Editing a minibinder against an F5/8 type C domain-containing protein

Our target is an F5/8 type C domain-containing protein from Palpitomonas bilix, possibly just one domain of it.

The target sequence is MTDLAEASAGGSIVMATSSDPRHPPQNIIDGHENTFWLTTGLFPQEFIIAMPQTVKLSVVKTYTVNVKKLEFECCDGAQPVNFERVFEHVSTSDQGGKIQREVHKMTARQCKFLRFTITAAFDNFAAVHMIKVEGTPA

The starting binder is GVSEEILEELLEEVKEIIRKELGDVSEIEEELRELISRIPEASYEERERIVGDIRRAIFVLISDKGKQELDVMSLRDEIAELMIEKGLLPPRSQ

Predicted complex (target, then binder):
Amino acid sequence: MTDLAEASAGGSIVMATSSDPRHPPQNIIDGHENTFWLTTGLFPQEFIIAMPQTVKLSVVKTYTVNVKKLEFECCDGAQPVNFERVFEHVSTSDQGGKIQREVHKMTARQCKFLRFTITAAFDNFAAVHMIKVEGTPA
Amino acid sequence: GVSEEILEELLEEVKEIIRKELGDVSEIEEELRELISRIPEASYEERERIVGDIRRAIFVLISDKGKQELDVMSLRDEIAELMIEKGLLPPRSQ
Repeated sequence: MTDLAEASAGGSIVMATSSDPRHPPQNIIDGHENTFWLTTGLFPQEFIIAMPQTVKLSVVKTYTVNVKKLEFECCDGAQPVNFERVFEHVSTSDQGGKIQREVHKMTARQCKFLRFTITAAFDNFAAVHMIKVEGTPA
Repeated sequence: GVSEEILEELLEEVKEIIRKELGDVSEIEEELRELISRIPEASYEERERIVGDIRRAIFVLISDKGKQELDVMSLRDEIAELMIEKGLLPPRSQ
């Protein structure tokens, strides 16, 4: 089954706190690991992904650069409001500036909107190459 | 003051670090000149941010060329060390 957060499956970026025209937030869900959203400005930085339908979500995979602290929240209403915290991850290594590949397993829950917040980074910028999710249609 | 000779030396040395790994610096040279030109009026804290902006520019160049496998950490450290060597940043504490 396809990743419902991916743009080709109907996912969309509905908000991001910064955008570099050559590295826009849509790159997070374009299905290509070699493209990325590049932050501009100070932390915290965040983005919201809307899925085309509610998903009973159980796994989030993140592909990032320079991210030290990452918060993930989701909600399942018709609008991206009333987000609830799902997890916070603190990385102990910047991987030498290479892509940080993380798998976050979680208790399955209904999510329609996904909010990721980078609260700390290993440099004055961060990049998000891809977010993938696993779950079942609700 | 910070002399223009020191700034030009820094620019050429940063370019050589990049050229050694990527072969061509033409795409980044103007951005490097712009960032380095901010150093004379910058505090030490601002110079640290300029170093970070140089690292950001190098990250973009490496990524746009599809060379994410390069050791970016080695490049990042070398730029900070050049700044210290030229008296543009204080020595790092452990």

Every structure and every change in binding here comes from computation rather than measurement.

We begin with Phe59Ile, in the binder's third helix. The predicted affinity it confers falls far below that of the reference, our best design so far, which for now is the starting binder. Phe59 rests against the target's Phe36, Leu38, Val65, Phe125 and Ala127, a hydrophobic patch. With isoleucine, no reliable complex emerges. A short, branched side chain probably cannot cover that patch as a flat ring does.

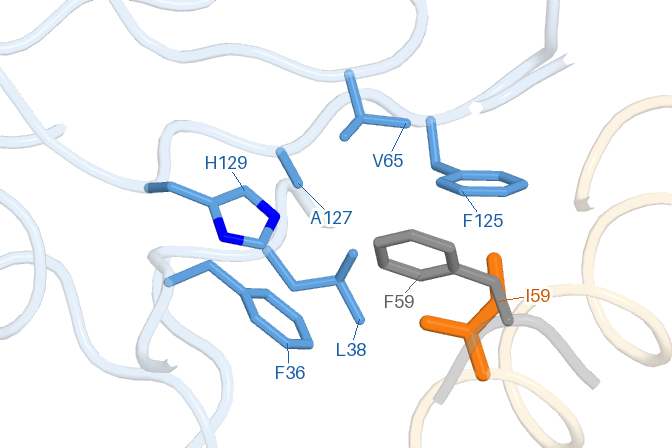
Phe59Ile is shown with target Phe36, Leu38, Val65, Phe125, Ala127 and His129, with the old side chain gray, the new one orange and the target's residues blue. In every panel, a dashed line is a polar contact in that particular model; a bond that most other predictions lack is treated as absent in the text.

One turn back along the helix, the complex bearing Arg56Tyr is likely far looser than with the reference. Arg56 forms a salt bridge with target Asp20, hydrogen-bonds to the backbone of Thr39, and lies against Leu38 and Phe125. The tyrosine candidate cannot be placed with any certainty, plausibly because a rigid, neutral ring cannot supply arginine's charged tip.

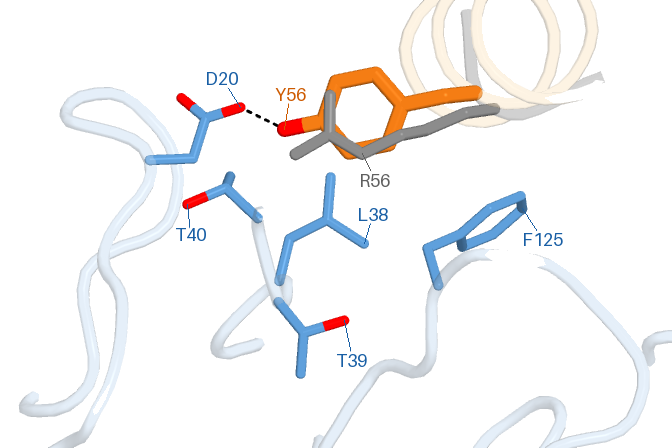
Arg56Tyr is shown with target Asp20, Leu38, Thr39, Thr40 and Phe125.

Once Gly52Leu is made, the binder is expected to grip the target much more loosely than the reference does. Gly52, also in the third helix, only grazes target Asp123, Asn124 and Phe125, yet leucine leaves us without a trustworthy binding arrangement. Having no side chain may be what lets the helix sit close to this target loop.

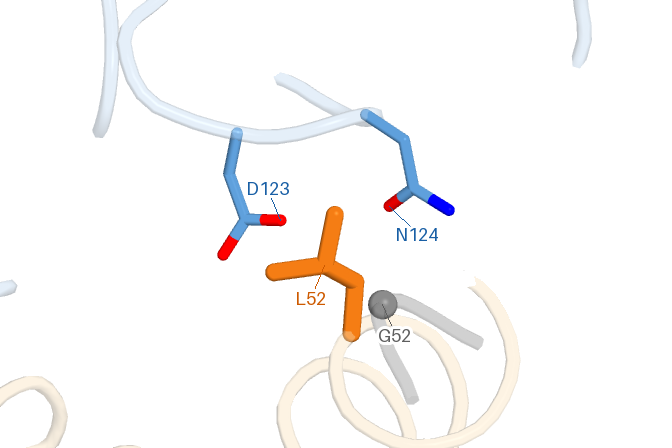
Gly52Leu is shown beside target Asp123 and Asn124.

In the fourth helix, Arg76Glu gives a predicted affinity that trails the reference's. Arginine pairs with target Asp94, whereas glutamate gives up that salt bridge and brings a negative charge close to target Asp123. Repulsion is a reasonable explanation, and a new salt bridge from binder Asp64 to target Arg22 apparently does not make up for it.

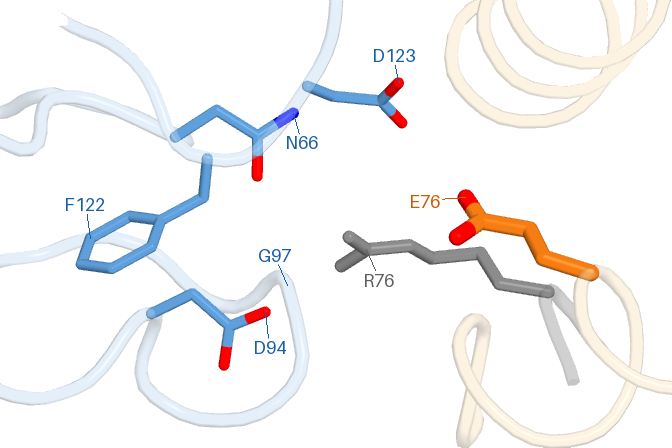
Arg76Glu is shown with target Asn66, Asp94, Gly97, Phe122 and Asp123.

The complex formed with Asp53Ser is likely about as tight as with the reference. Asp53, in the third helix, hydrogen-bonds to target Asn124, while serine hardly reaches it. That bond seems to be worth little, as often happens when water can stand in for a polar partner. We keep the aspartate.

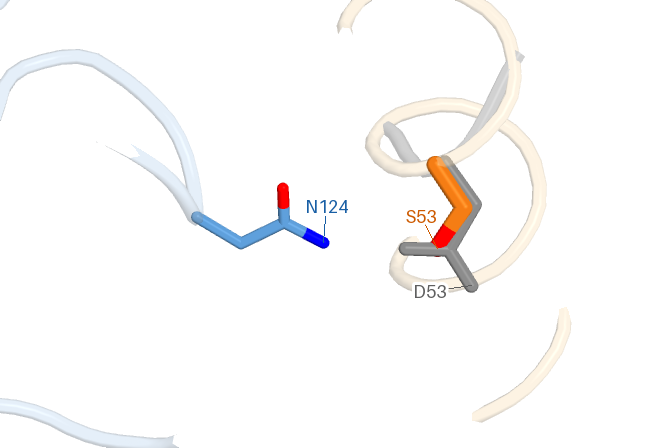
Asp53Ser is shown beside target Asn124.

With Arg76Ile in place, the binder is predicted to hold the target far more loosely than the reference does. Isoleucine cannot replace the salt bridge to target Asp94, and the binder finds no dependable position. Taken with the glutamate result, this suggests that the acidic surroundings favor a long, positive side chain.

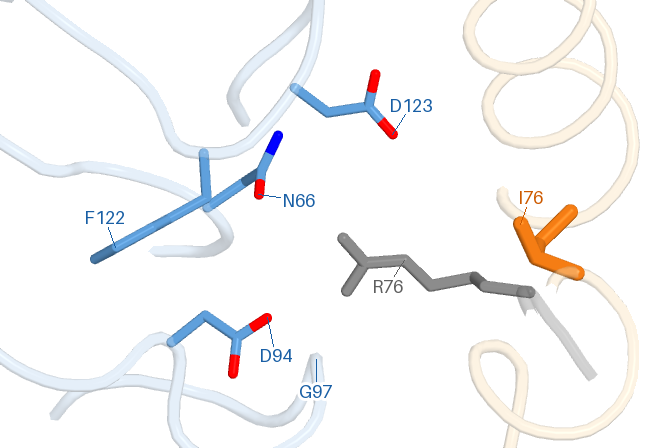
Arg76Ile is shown with target Asn66, Asp94, Gly97, Phe122 and Asp123.

The computed affinity with Phe59Tyr is lower than the reference's. The ring still meets target Phe36, Val65, Phe125 and Ala127, and tyrosine adds a hydrogen bond to His129, but the contact with Leu38 goes. Accommodating the hydroxyl may shift the ring, costing more in packing than the new bond returns.

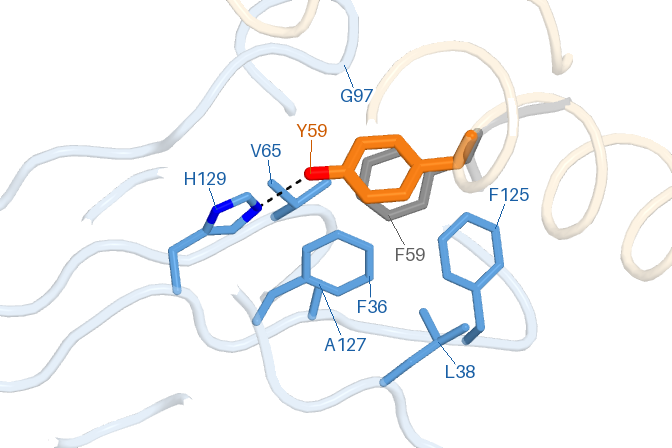
Phe59Tyr is shown with target Phe36, Leu38, Val65, Gly97, Phe125, Ala127 and His129.

The complex bearing Arg56Val is likely much looser than with the reference. No credible bound structure appears. Valine is hydrophobic, like arginine's stem, but is presumably too short to lie along target Leu38 and Phe125, and its side chain offers nothing to Asp20 or the Thr39 backbone.

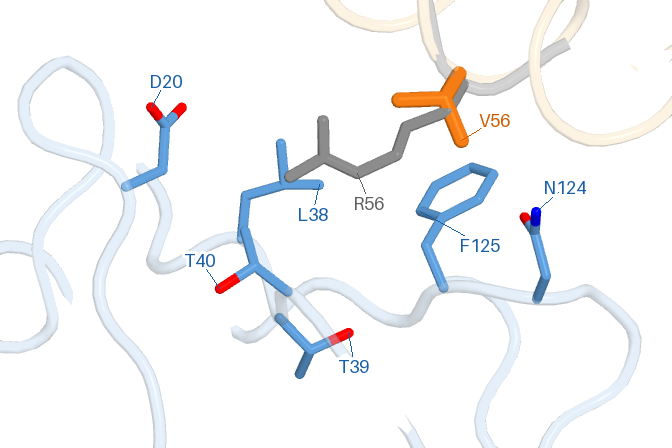
Arg56Val is shown with target Asp20, Leu38, Thr39, Thr40, Asn124 and Phe125.

Once Leu70Thr is made, the binder should, by prediction, grip about as tightly as the reference does. This position lies in the loop before the fourth helix, and either side chain merely brushes target Lys98. Binder Asp64 picks up a salt bridge with target Arg22, without evident benefit. The starting binder remains our reference.

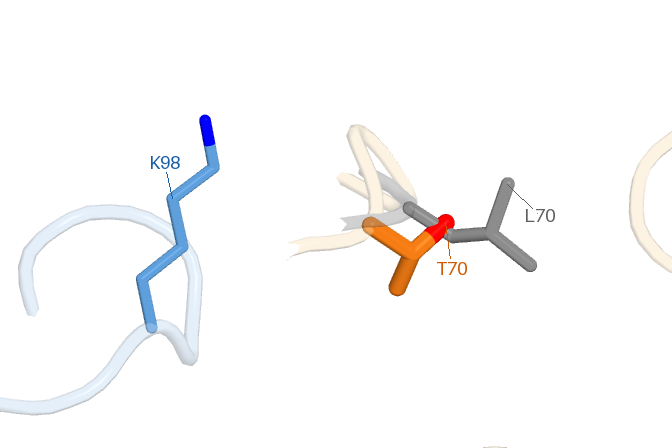
Leu70Thr is shown beside target Lys98.

Back in the third helix, the predicted affinity conferred by Arg55Asn exceeds that of the reference. A salt bridge with target Asp123 becomes a hydrogen bond to the same residue. Elsewhere, binder Arg76 settles against Asp123, and the backbone of binder Val72 hydrogen-bonds to that of target Gly96. Perhaps the shorter, neutral side chain keeps a polar link while making room for Arg76. This candidate becomes the reference.

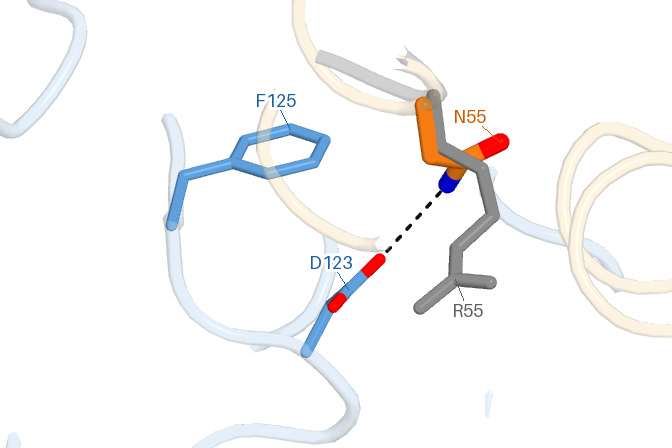
Arg55Asn is shown with target Asp123 and Phe125.

Next door, the complex with Arg56Ser is likely far looser than with this new reference, and its geometry is left unresolved. Serine can hydrogen-bond, but it has neither the charge for target Asp20 nor the length that takes arginine past Leu38 and Phe125 to Thr39. Polarity alone seems insufficient.

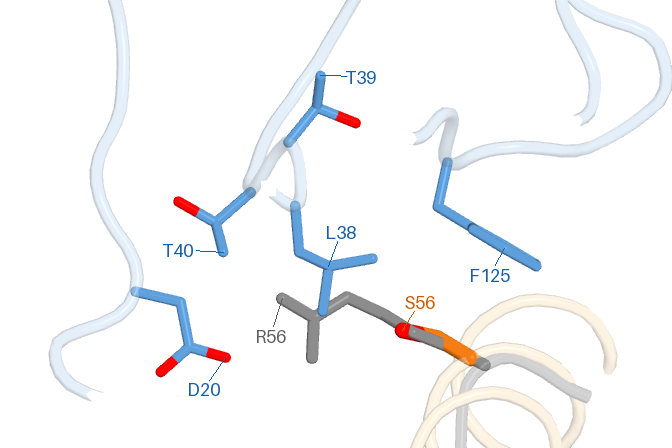
Arg56Ser is shown with target Asp20, Leu38, Thr39, Thr40 and Phe125.

After Glu69Lys, the binder is expected to grip much more loosely than the reference does. In the reference, this loop glutamate only skims target Lys98, and the lysine instead skims target Asn34. The larger changes lie elsewhere. Binder Arg56 loses its salt bridge to target Asp20, binder Val72 its backbone bond to Gly96, and binder Met73 its contact with Asp94.

In exchange, binder Asp64 hydrogen-bonds to target His23, and binder Asp71 meets target Lys98 and bonds to the Ile99 backbone. A positive charge near Lys98 may push the binder into a less favorable position, so even a residue with little direct contact can matter.

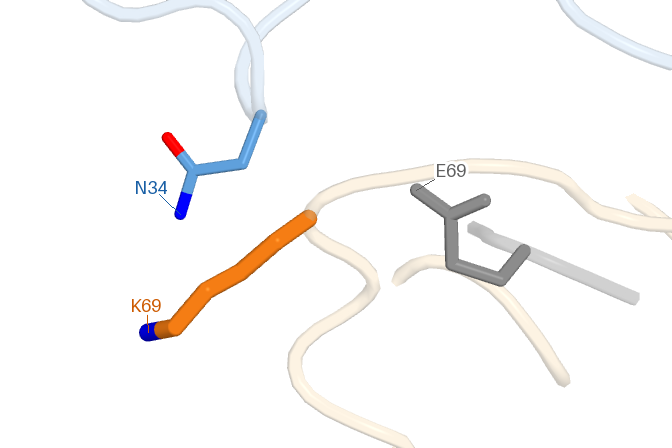
Glu69Lys is shown with target Asn34, with the old binder laid onto the new pose.

Asn55Ala yields a modelled affinity below the reference's. The hydrogen bond to target Asp123 disappears, and alanine makes only glancing contact with Asp123 and Phe125. So asparagine's advantage over arginine is probably more than a matter of size, with the amide itself contributing. Asn55 stays.

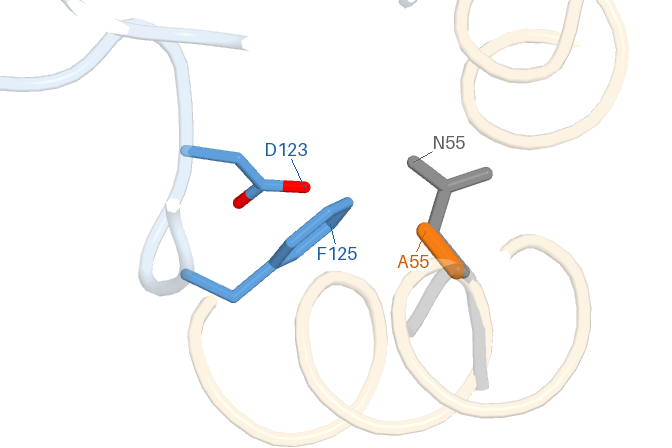
Asn55Ala is shown with target Asp123 and Phe125.

The complex bearing Arg56Phe is likely far looser than with the reference, and no convincing arrangement is found. Phenylalanine could in principle lie against target Leu38 and Phe125, but its ring cannot make arginine's bonds to Asp20 and Thr39. Aromatic, branched and small polar replacements have all fared poorly, suggesting that this site needs reach and charge together.

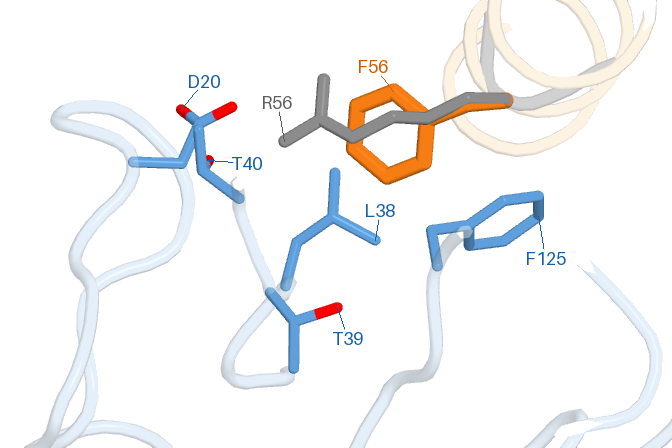
Arg56Phe is shown with target Asp20, Leu38, Thr39, Thr40 and Phe125, with the variant laid onto the earlier design's pose.

Once Arg49Asn is made, the binder is predicted to grip the target more tightly than the reference does. Arg49, in the third helix, hydrogen-bonds to target Asn124 through its backbone alone. Asparagine keeps that bond and adds one from its side chain. Amides both donate and accept hydrogen bonds, and this short one appears well placed to pair with Asn124. We carry it forward alongside Asn55.

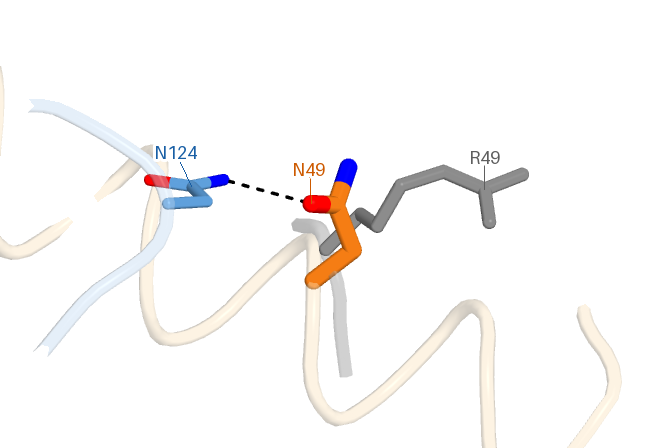
Arg49Asn is shown beside target Asn124.

In the fourth helix, Val72Thr confers a predicted affinity above the reference's. Threonine has nearly valine's shape, with a hydroxyl in place of a methyl group. The backbone bond to target Gly96 persists, and neighboring binder Asp71 now rests against Gly96 too. The loop may fit more snugly, though the threonine side chain gains no contact that would explain the improvement. Thr72 joins the reference.

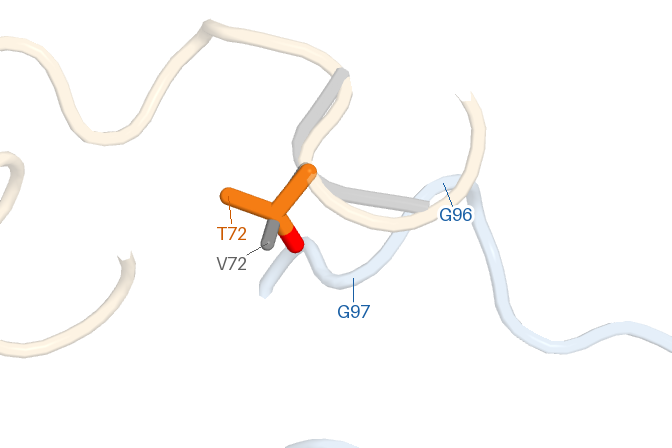
Val72Thr is shown with target Gly96 and Gly97.

The complex formed with Val60Ser is likely much looser than with the reference. Val60, in the third helix, sits against target His23. Serine trades that packing for hydrogen bonds to Arg22 and His23, while binder Asp71 loses contact with target Gly96 and binder Met73 with target Asp94. Nonpolar bulk here may help seat the whole binder, which the new bonds apparently cannot do.

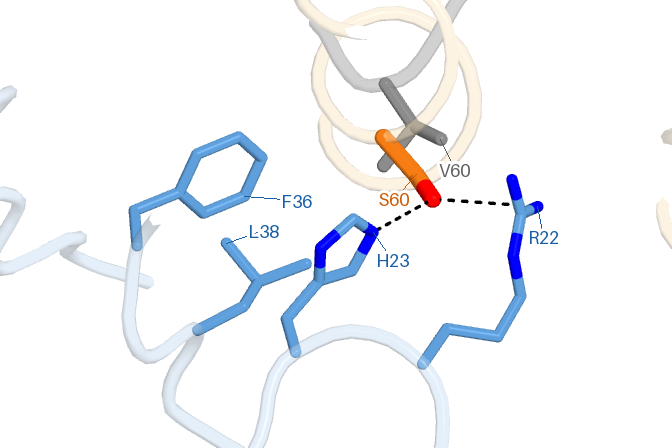
Val60Ser is shown with target Arg22, His23, Phe36 and Leu38.

With Phe59His, the binder is expected to hold on more loosely than the reference does. Histidine retains target Phe36, Val65 and Phe125 and hydrogen-bonds to His129, but lets go of Leu38 and Ala127. Binder Thr72 and Met73 also gain hydrogen bonds to the backbone of target Gly96. As with tyrosine, added polar bonds seem not to repay lost hydrophobic contact.

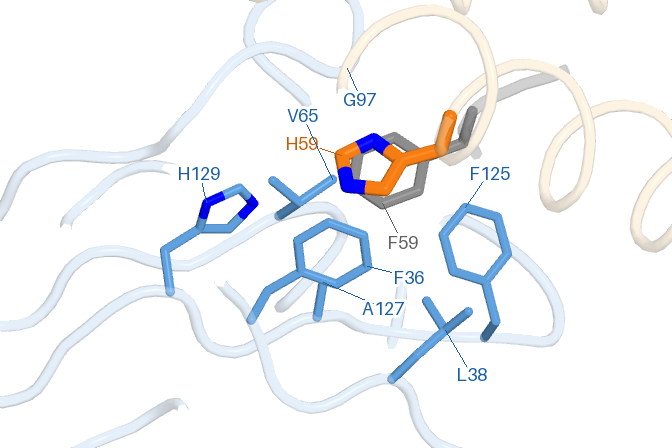
Phe59His is shown with target Phe36, Leu38, Val65, Gly97, Phe125, Ala127 and His129.

The computed affinity conferred by Phe59Met trails the reference's by a wide margin. Methionine touches target Phe36, Val65 and Phe125 but misses Leu38 and Ala127, while binder Thr72 gains a hydrogen bond to the Gly96 backbone. Methionine and isoleucine each cost more than tyrosine or histidine did, which suggests that a flat ring matters here as well as hydrophobicity.

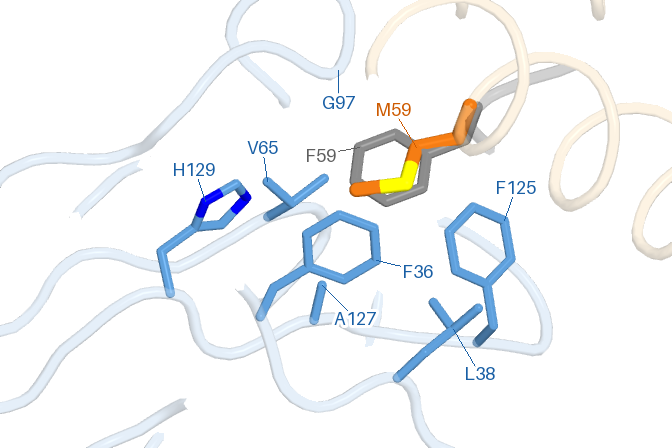
Phe59Met is shown with target Phe36, Leu38, Val65, Gly97, Phe125, Ala127 and His129.

That leaves the candidate carrying Arg49Asn, Arg55Asn and Val72Thr as our best overall. It is predicted to bind far more tightly than the starting binder, and its interface is modelled with confidence.

Its sequence is GVSEEILEELLEEVKEIIRKELGDVSEIEEELRELISRIPEASYEERENIVGDINRAIFVLISDKGKQELDTMSLRDEIAELMIEKGLLPPRSQ

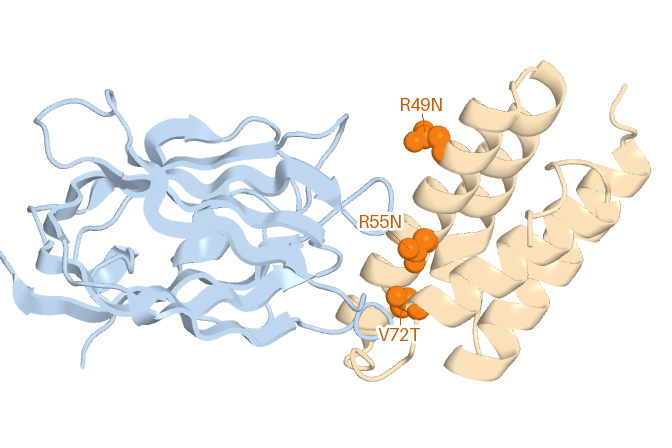
The whole final complex is shown with the target pale blue, the binder pale orange and the side chains that differ from the start as orange spheres.

So what does this target want? The predictions favor an interface built around the binder's third helix. Phenylalanine at 59 covers the target's hydrophobic patch of Phe36, Leu38, Val65, Phe125 and Ala127, and arginine at 56 reaches across Leu38 and Phe125 to Asp20 and the Thr39 backbone. Every replacement tried at either position weakens predicted binding. Beside them, the predictions favor nonpolar valine at 60 against target His23, and glycine over a bulky residue at 52.

Along the target's Asp123 and Asn124, they favor short, neutral amides, with asparagine at binder positions 55 and 49. In the fourth helix they favor threonine at 72, whose backbone bonds to target Gly96, and arginine at 76, which pairs with target Asp94 at the start and Asp123 in the final design. Binder Ser63 against target Phe36, Asp64 against Arg22, and Met73 against Asp94 and Gly96 also contribute contacts, though none was edited. Positions 53 and 70 appear tolerant, on the evidence of one edit each.

The predictions argue against lysine at binder position 69, against an acidic or hydrophobic replacement at 76, and against giving up close packing at 59 or 60 for the sake of extra hydrogen bonds.